# Designing a minibinder against an alpha/beta hydrolase

The target is an alpha/beta hydrolase family protein from Alphaproteobacteria.

Target sequence: FKAAATQKPVINWTSEVLTTDGYNFMAAYWFGKMPWEDPQGYWARSPLSLVGNVKTPTLVVVGEDDHRTPPSEAEQYYDALALRGVPTALIRVPGASHHGLAERPSQSAAKARAILAWFDRFK

Starting minibinder sequence: MALFYIKQSNTDNGEPYIYEITLSGDEVIIKNKKTGEEYRLKNDEKLSKVFKELFKGKVPPEEVIIIVD

The two are predicted to dock like this:
């Protein structure tokens, strides 16, 4: 791929489980252990563990009011890619929750245009 | 309320570009948060062009409106 766009990402399972409003079912069902009980298991399943292999220019989008996949996940991905010199951008969407990433029509239209412009930049 | 906050990596010198995009009436307002410069575009049909220029590290110069408080 020449470019990527990701919305509402989970990047670091340890930080996700400890900051999400869904922490109970994630710890119980997906891992069966708390992050401090199996730090290597959480790491191995985290997309962050593979960030060293990512070279694709990446746009990251997240709602500022997302309590399921909080903005800190998107920020970790942005910073990891930026530190590796990969072209990346982070769009934070004010007022947007997990289920309504572009809750206002103006935000929905603008988000679509931003994503298309990102892909156009790297075509 | 802002439409978006945008942070963009700068592979040339490491300092990111930081923009705030706002809709105000029929204008799109782009604020460069590092310099305080504001750019105003009349009508949102140009928003795709704005994003293309932002992702290149540019804002169209012919549409620059500097707001002095």
């Amino acid at each position: 791929f020449k470019a990527a766009a990701t919305q509402k990402p989970v990047i670091n399972w340890t930080s996700e489980v400890l900051t999400t409003d869904g922490y109970n079912f994630m710890a119980a069902y997906w891992f069966g252990k708390m992050p401090w009980e199996d730090p290597q298991g959480y790491w191995a399943r985290s997309p962050l563990s593979l960030v060293g292999n990512v070279k694709t220019p990446t746009l990251v989008v997240v709602g500022e009011d997302d309590h399921r996949t909080p903005p800190s996940e998107a920020e970790q991905y942005y910073d990891a890619l930026a530190l590796r010199g990969v072209p990346t951008a982070l769009i934070r969407v004010p007022g947007a929750s997990h289920h309504g990433l572009a809750e206002r029509p103006s935000q929905s239209a603008a988000k679509a245009r931003a994503i298309l412009a990102w892909f156009d930049r790297f075509k | 309320m802002a439409l978006f906050y945008i942070k963009q990596s700068n592979t040339d010198n490491g300092e990111p570009y930081i923009y705030e995009i706002t809709l105000s009436g029929d204008e799109v307002i782009i604020k460069n948060k590092k310099t305080g410069e504001e750019y105003r575009l009349k009508n949102d049909e140009k928003l795709s062009k704005v994003f293309k220029e932002l992702f290149k590290g540019k804002v169209p110069p012919e549409e620059v409106i500097i707001i002095v408080d």

All structures and binding outcomes here come from computation, not measurement.

## L3Q+F4M

Predicted binding under L3Q+F4M is greatly impaired. In the starting design, both positions lie on the binder's first strand: Leu3 rests against the target's Ser106, Gln107 and Ala110, and Phe4 against its Ile91, Val93, Ala110 and Lys111. The candidate cannot be placed reliably on the target. Polar glutamine and flexible methionine may each fit this largely nonpolar patch less well, but their effects cannot be separated.

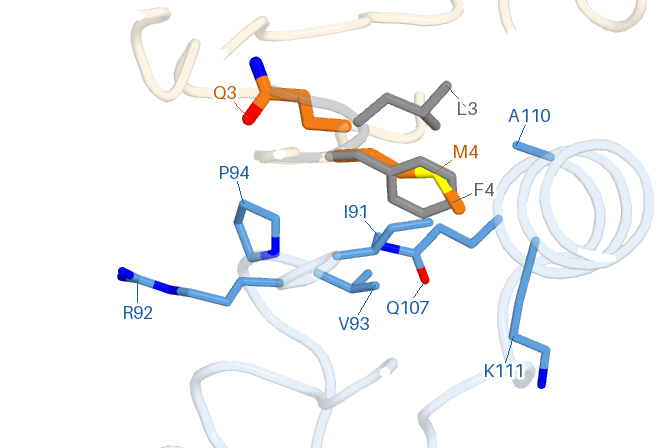
L3Q+F4M near target Ile91, Val93, Gln107 and Ala110, with old side chains in gray, new ones in orange and target residues in blue. Only one of the repeated predictions is pictured each time, with dashes for its possible hydrogen bonds; some don't hold up in repeat predictions, and the text doesn't count them.

## F51E

The modelled effect of F51E on target engagement is a large reduction. Phe51, on the binder's first helix, lies against target Ala110, Arg113 and Ala114, and with glutamate the binding geometry becomes uncertain. Although an arginine is nearby, the two alanines offer nothing to compensate a buried charge, which probably makes the change costly.

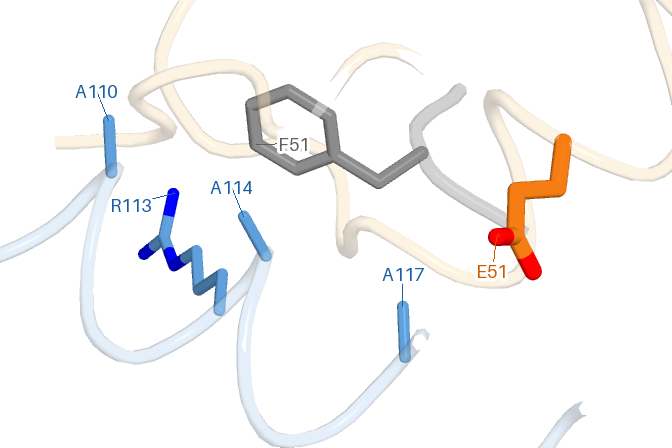
F51E laid onto the earlier design's pose, with target Ala110, Arg113, Ala114 and Ala117.

## L3P+F55R

L3P+F55R amounts to a heavy loss for predicted binding. Besides its packing, binder Leu3 makes a backbone hydrogen bond to target Gln107, while Phe55, on the first helix, sits among target Ala89, Ala114, Ala117 and Trp118. No dependable arrangement emerges for the candidate. Proline could distort the strand, and arginine brings charge to a hydrophobic site; either might suffice.

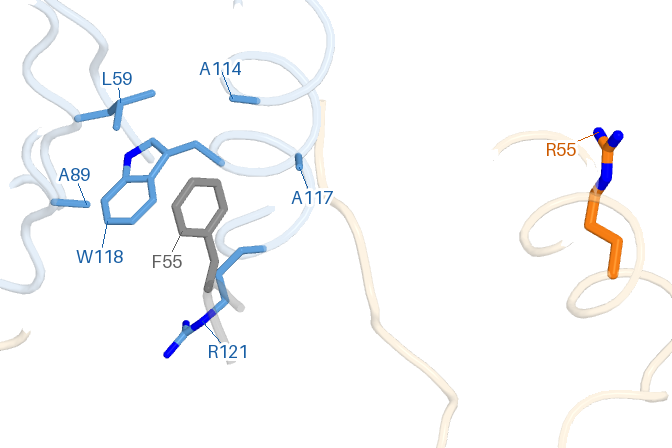
F55R laid onto the earlier design's pose, with target Ala89, Ala114, Ala117, Trp118 and Arg121.

## F55T

With F55T, predicted affinity worsens. Threonine keeps no consistent contact with the target, giving up both the ring's packing and the backbone hydrogen bond to target Arg121. Binder Met1, Phe4 and Tyr5 also lose contacts. A short, polar side chain apparently cannot reach across the surface that phenylalanine covers.

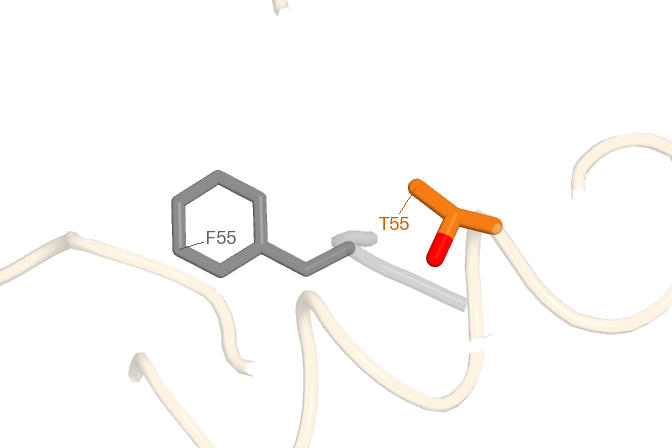
F55T, with the old binder laid onto the new pose and no target residue near enough to draw.

## F51W

The F51W variant shows sharply reduced binding in the model. Tryptophan preserves the aromatic character of binder Phe51, yet the complex is no longer predicted with confidence. The space against target Ala110, Arg113 and Ala114 may be too tight for the larger ring. Together with F51E, this suggests that both size and polarity matter here.

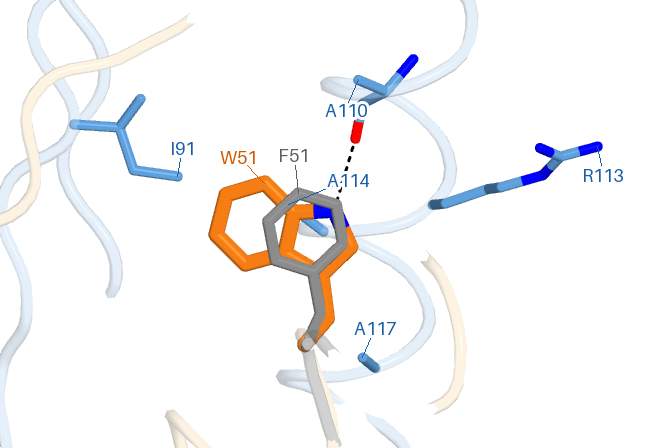
F51W near target Ile91, Ala110, Arg113 and Ala114.

## K56Y

Computed binding under K56Y is impaired. Lys56, on the binder's first helix, only grazes target Arg121, whereas tyrosine packs against it. Aromatic rings often pair well with arginine, so the contacts do not explain the loss.

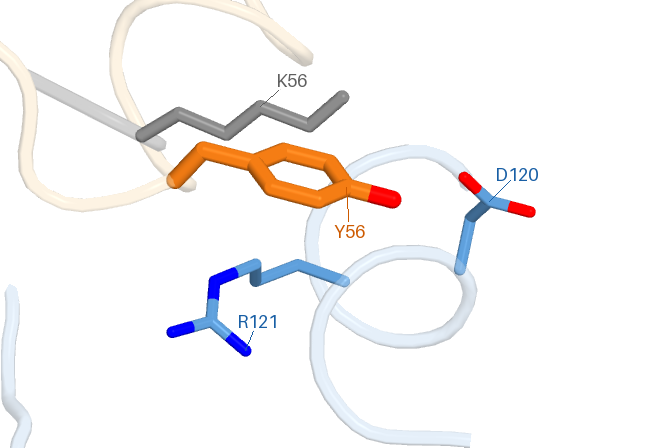
K56Y beside target Asp120 and Arg121.

## L3Q+Y5W

The predicted effect of L3Q+Y5W on engagement is a steep decline. Binder Tyr5 lies against target Glu64, Arg92 and Pro94, and its backbone pairs with that of Arg92. With tryptophan here and glutamine replacing Leu3, the model finds no convincing placement. L3Q is shared with an earlier poor candidate, so this result says little about tryptophan itself.

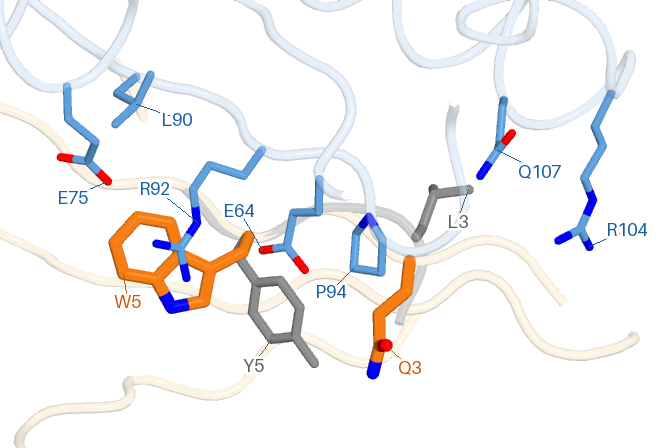
Y5W+L3Q near target Glu64, Arg92, Pro94 and Gln107.

## K7R

K7R comes out as a loss for predicted binding. On the binder's first strand, lysine and arginine both rest on target Tyr78 and make a backbone hydrogen bond with the backbone of target Leu90. Charge is conserved too, leaving the decline without an evident cause.

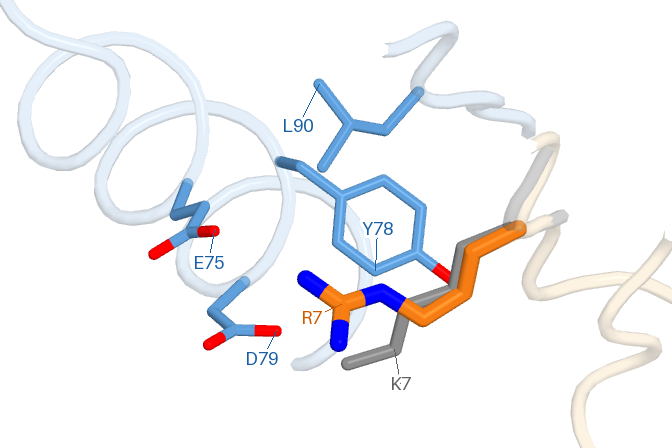
K7R near target Glu75, Tyr78, Asp79 and Leu90.

## S9Y

With S9Y, expected affinity falls. Ser9, in the loop after the binder's first strand, nestles against target Ala82 and Thr88 and hydrogen-bonds to the Thr88 backbone through both its side chain and its main chain. Tyrosine keeps only a backbone hydrogen bond to target Tyr78, and binder Met1 and Phe55 also lose contacts. Serine's small size probably lets the two backbones approach closely.

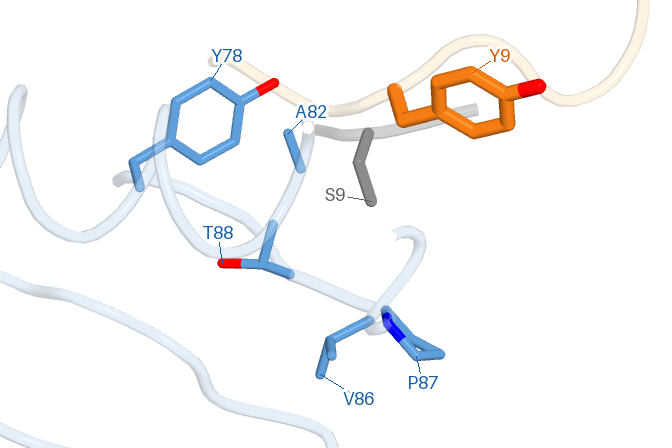
S9Y near target Tyr78, Ala82, Pro87 and Thr88.

## L3V

The L3V variant shows greatly reduced predicted binding, and its position on the target is uncertain. Valine is hydrophobic and well suited to strands, but it is shorter than leucine and branches nearer the backbone. Binder Leu3 therefore seems to supply a particular reach and shape against target Ser106, Gln107 and Ala110. Its replacement could also account for the earlier L3Q and L3P results.

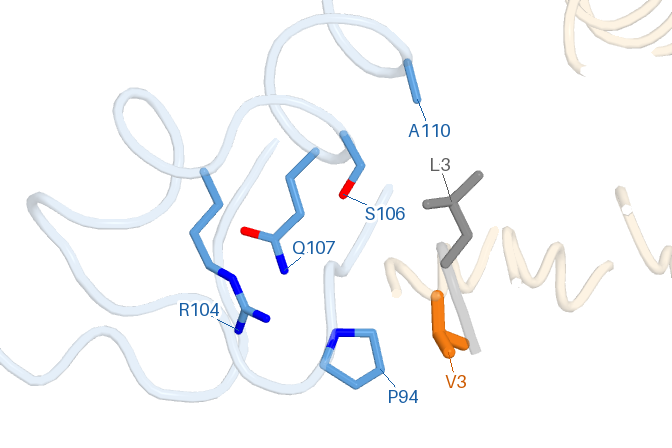
L3V near target Arg104, Ser106, Gln107 and Ala110.

## F4W+Q8M

Modelled binding under F4W+Q8M is severely impaired. Both changes fall on the binder's first strand, where Phe4 occupies the site by target Ile91 and Val93, and Gln8 touches target Ala89. The candidate yields no trustworthy complex. Tryptophan may crowd its site, although methionine's part remains unknown.

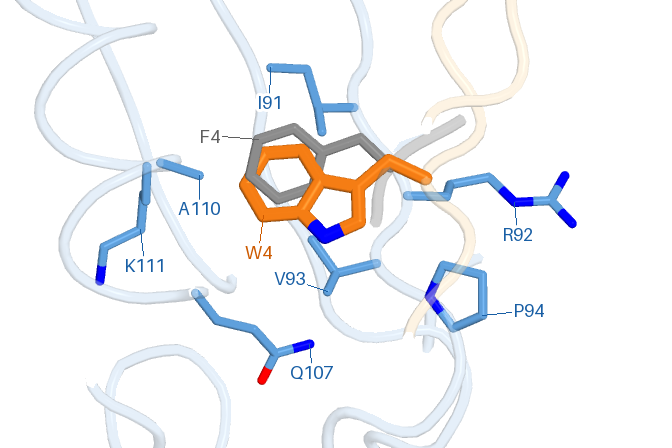
F4W near target Ile91, Val93, Ala110 and Lys111.

## Q8I

The computed effect of Q8I on engagement is an improvement. Binder Gln8 packs against target Ala89, whereas isoleucine only brushes Tyr78, Thr88 and Ala89. Binder Met1, Ser9 and Phe55 also give up contacts, so added packing does not explain the gain. Isoleucine's preference for strands may help steady this segment. Q8I enters the working design, which until now has been the starting sequence.

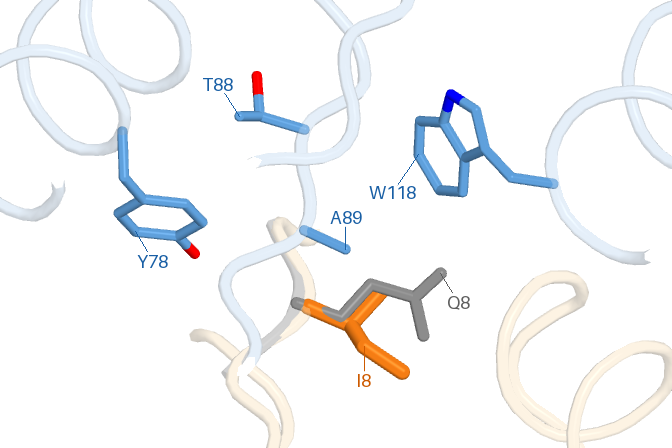
Q8I near target Tyr78, Thr88, Ala89 and Trp118.

## D44I

D44I counts as a gain for predicted binding. Asp44, on the binder's first helix, makes a backbone hydrogen bond to target Arg113, which isoleucine touches only lightly. Along that helix, Ser48 gains a hydrogen bond to the Arg113 backbone and Lys52 gains packing against target Arg121, while binder Tyr5, Phe51 and Phe55 shed some contacts. The benefit may come from the helix settling differently. The working design now carries Q8I+D44I.

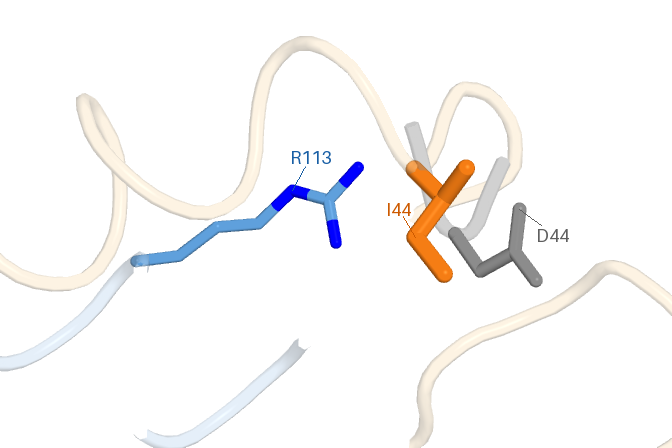
D44I beside target Arg113.

## M1E+F4Y

With M1E+F4Y, predicted affinity worsens. The binder's terminal Met1 now rests on target Arg104, whereas glutamate merely skims target Pro94. Tyr4 retains packing with target Ile91, Val93 and Ala110, and trades packing on Lys111 for a hydrogen bond to its backbone. Binder Tyr5 and Lys52 gain contacts, but Ala2 and Leu3 lose their backbone hydrogen bonds, and Leu3 leaves target Ser106. Either change could be loosening the start of the chain, and neither is kept.

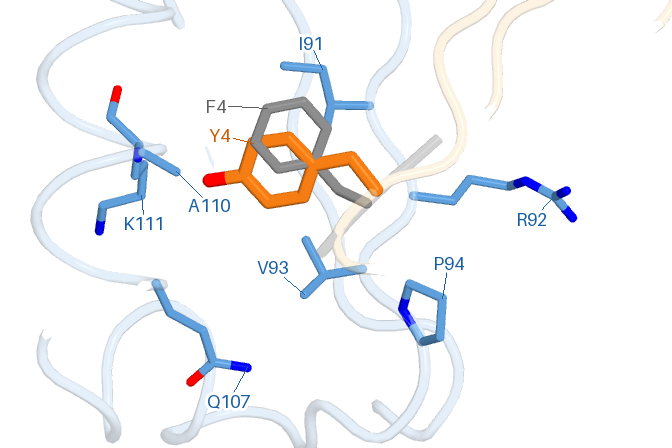
F4Y near target Ile91, Val93, Ala110 and Lys111.

## F4A

The F4A variant shows much weaker computed binding. Where binder Phe4 lies among target Ile91, Val93, Ala110 and Lys111, alanine makes only glancing contact with Ile91, Arg92 and Pro94. The recently gained contacts of binder Ser48 and Lys52 vanish, although Tyr5 regains target Glu64. A methyl group probably leaves this hydrophobic site underfilled.

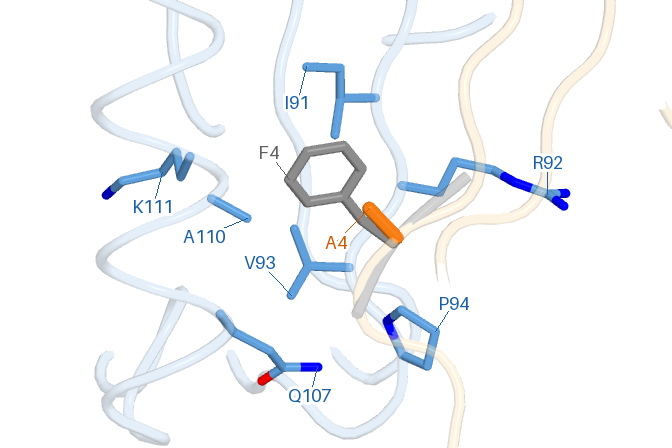
F4A near target Ile91, Arg92, Val93 and Pro94.

## F4L+K56N

Predicted binding under F4L+K56N is improved. Binder Leu4 contacts the same target residues as phenylalanine, suggesting that the site needs nonpolar bulk but not necessarily a ring. Asn56 keeps lysine's packing against target Arg121 and adds a hydrogen bond to it, while removing a positive charge from beside the arginine. Binder Met1 and Tyr5 recover contacts with target Pro94 and Glu64, respectively. Neither change is tested alone, so they share the credit, and both join the working design.

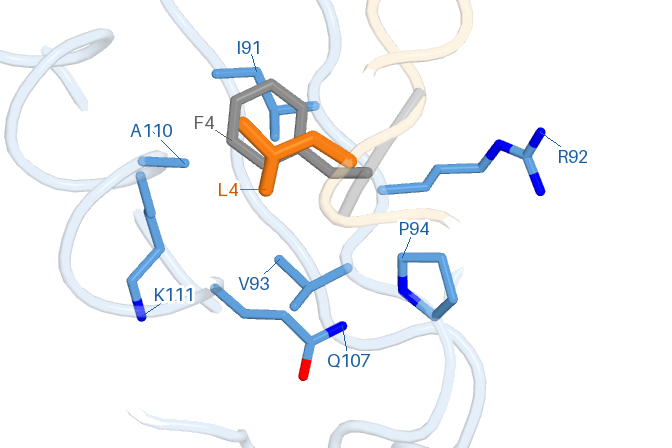
F4L near target Ile91, Val93, Ala110 and Lys111.

## T11V

Under T11V, modelled engagement is comparable to that of the working design. Thr11, in the loop after the binder's first strand, touches target Gly85, and valine touches Pro87 as well. The side chains are similar in shape, and the hydroxyl appears to matter little here. The working design keeps threonine.

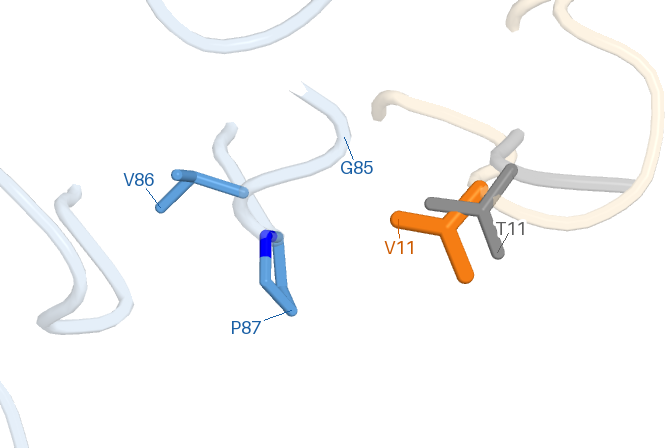
T11V near target Gly85, Val86 and Pro87.

## The resulting design

The best design carries F4L+Q8I+D44I+K56N. It is predicted to bind far better than the starting design, with a confidently modelled interface.

Final sequence: MALLYIKISNTDNGEPYIYEITLSGDEVIIKNKKTGEEYRLKNIEKLSKVFKELFNGKVPPEEVIIIVD

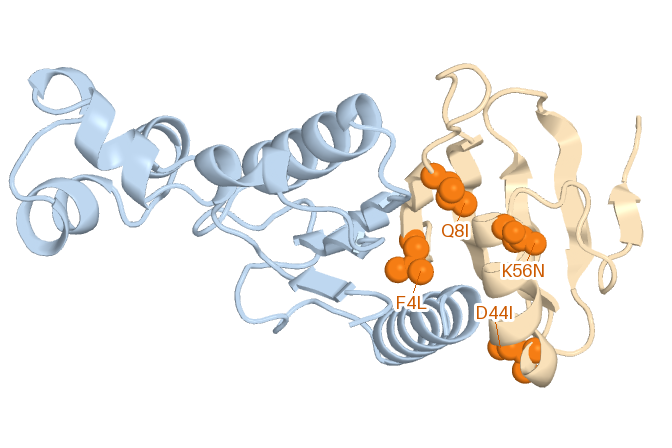
The final complex, with the target in pale blue, the binder in pale orange and side chains that differ from the start as orange spheres.

## What this target wants from a binder

The predictions favor a binder that pairs a strand with the target's Thr88 to Arg92 segment and lays a helix against the target helix bearing Arg113 to Arg121. Binder Tyr5, Lys7 and Ser9 provide the backbone pairing. Along this stretch, the models prefer leucine at position 3, a sizeable nonpolar residue such as leucine or phenylalanine at 4, lysine over arginine at 7, isoleucine at 8 and a small serine at 9.

On the binder's helix, they favor phenylalanine at 51 and 55 against the target's alanine-rich surface, and isoleucine over aspartate at 44. Polar contacts complete this face: Ser48 bonds to the backbone of target Arg113, Lys52 forms a salt bridge with target Asp120, and Asn56, tested only alongside Leu4, bonds to target Arg121.

The predictions argue against shortening the side chains at binder positions 3, 55 or, as far as alanine, 4. They also disfavor glutamate or tryptophan at 51 and tyrosine at 9 or 56. Fit appears to matter more than added contact, and even a conservative change can be costly.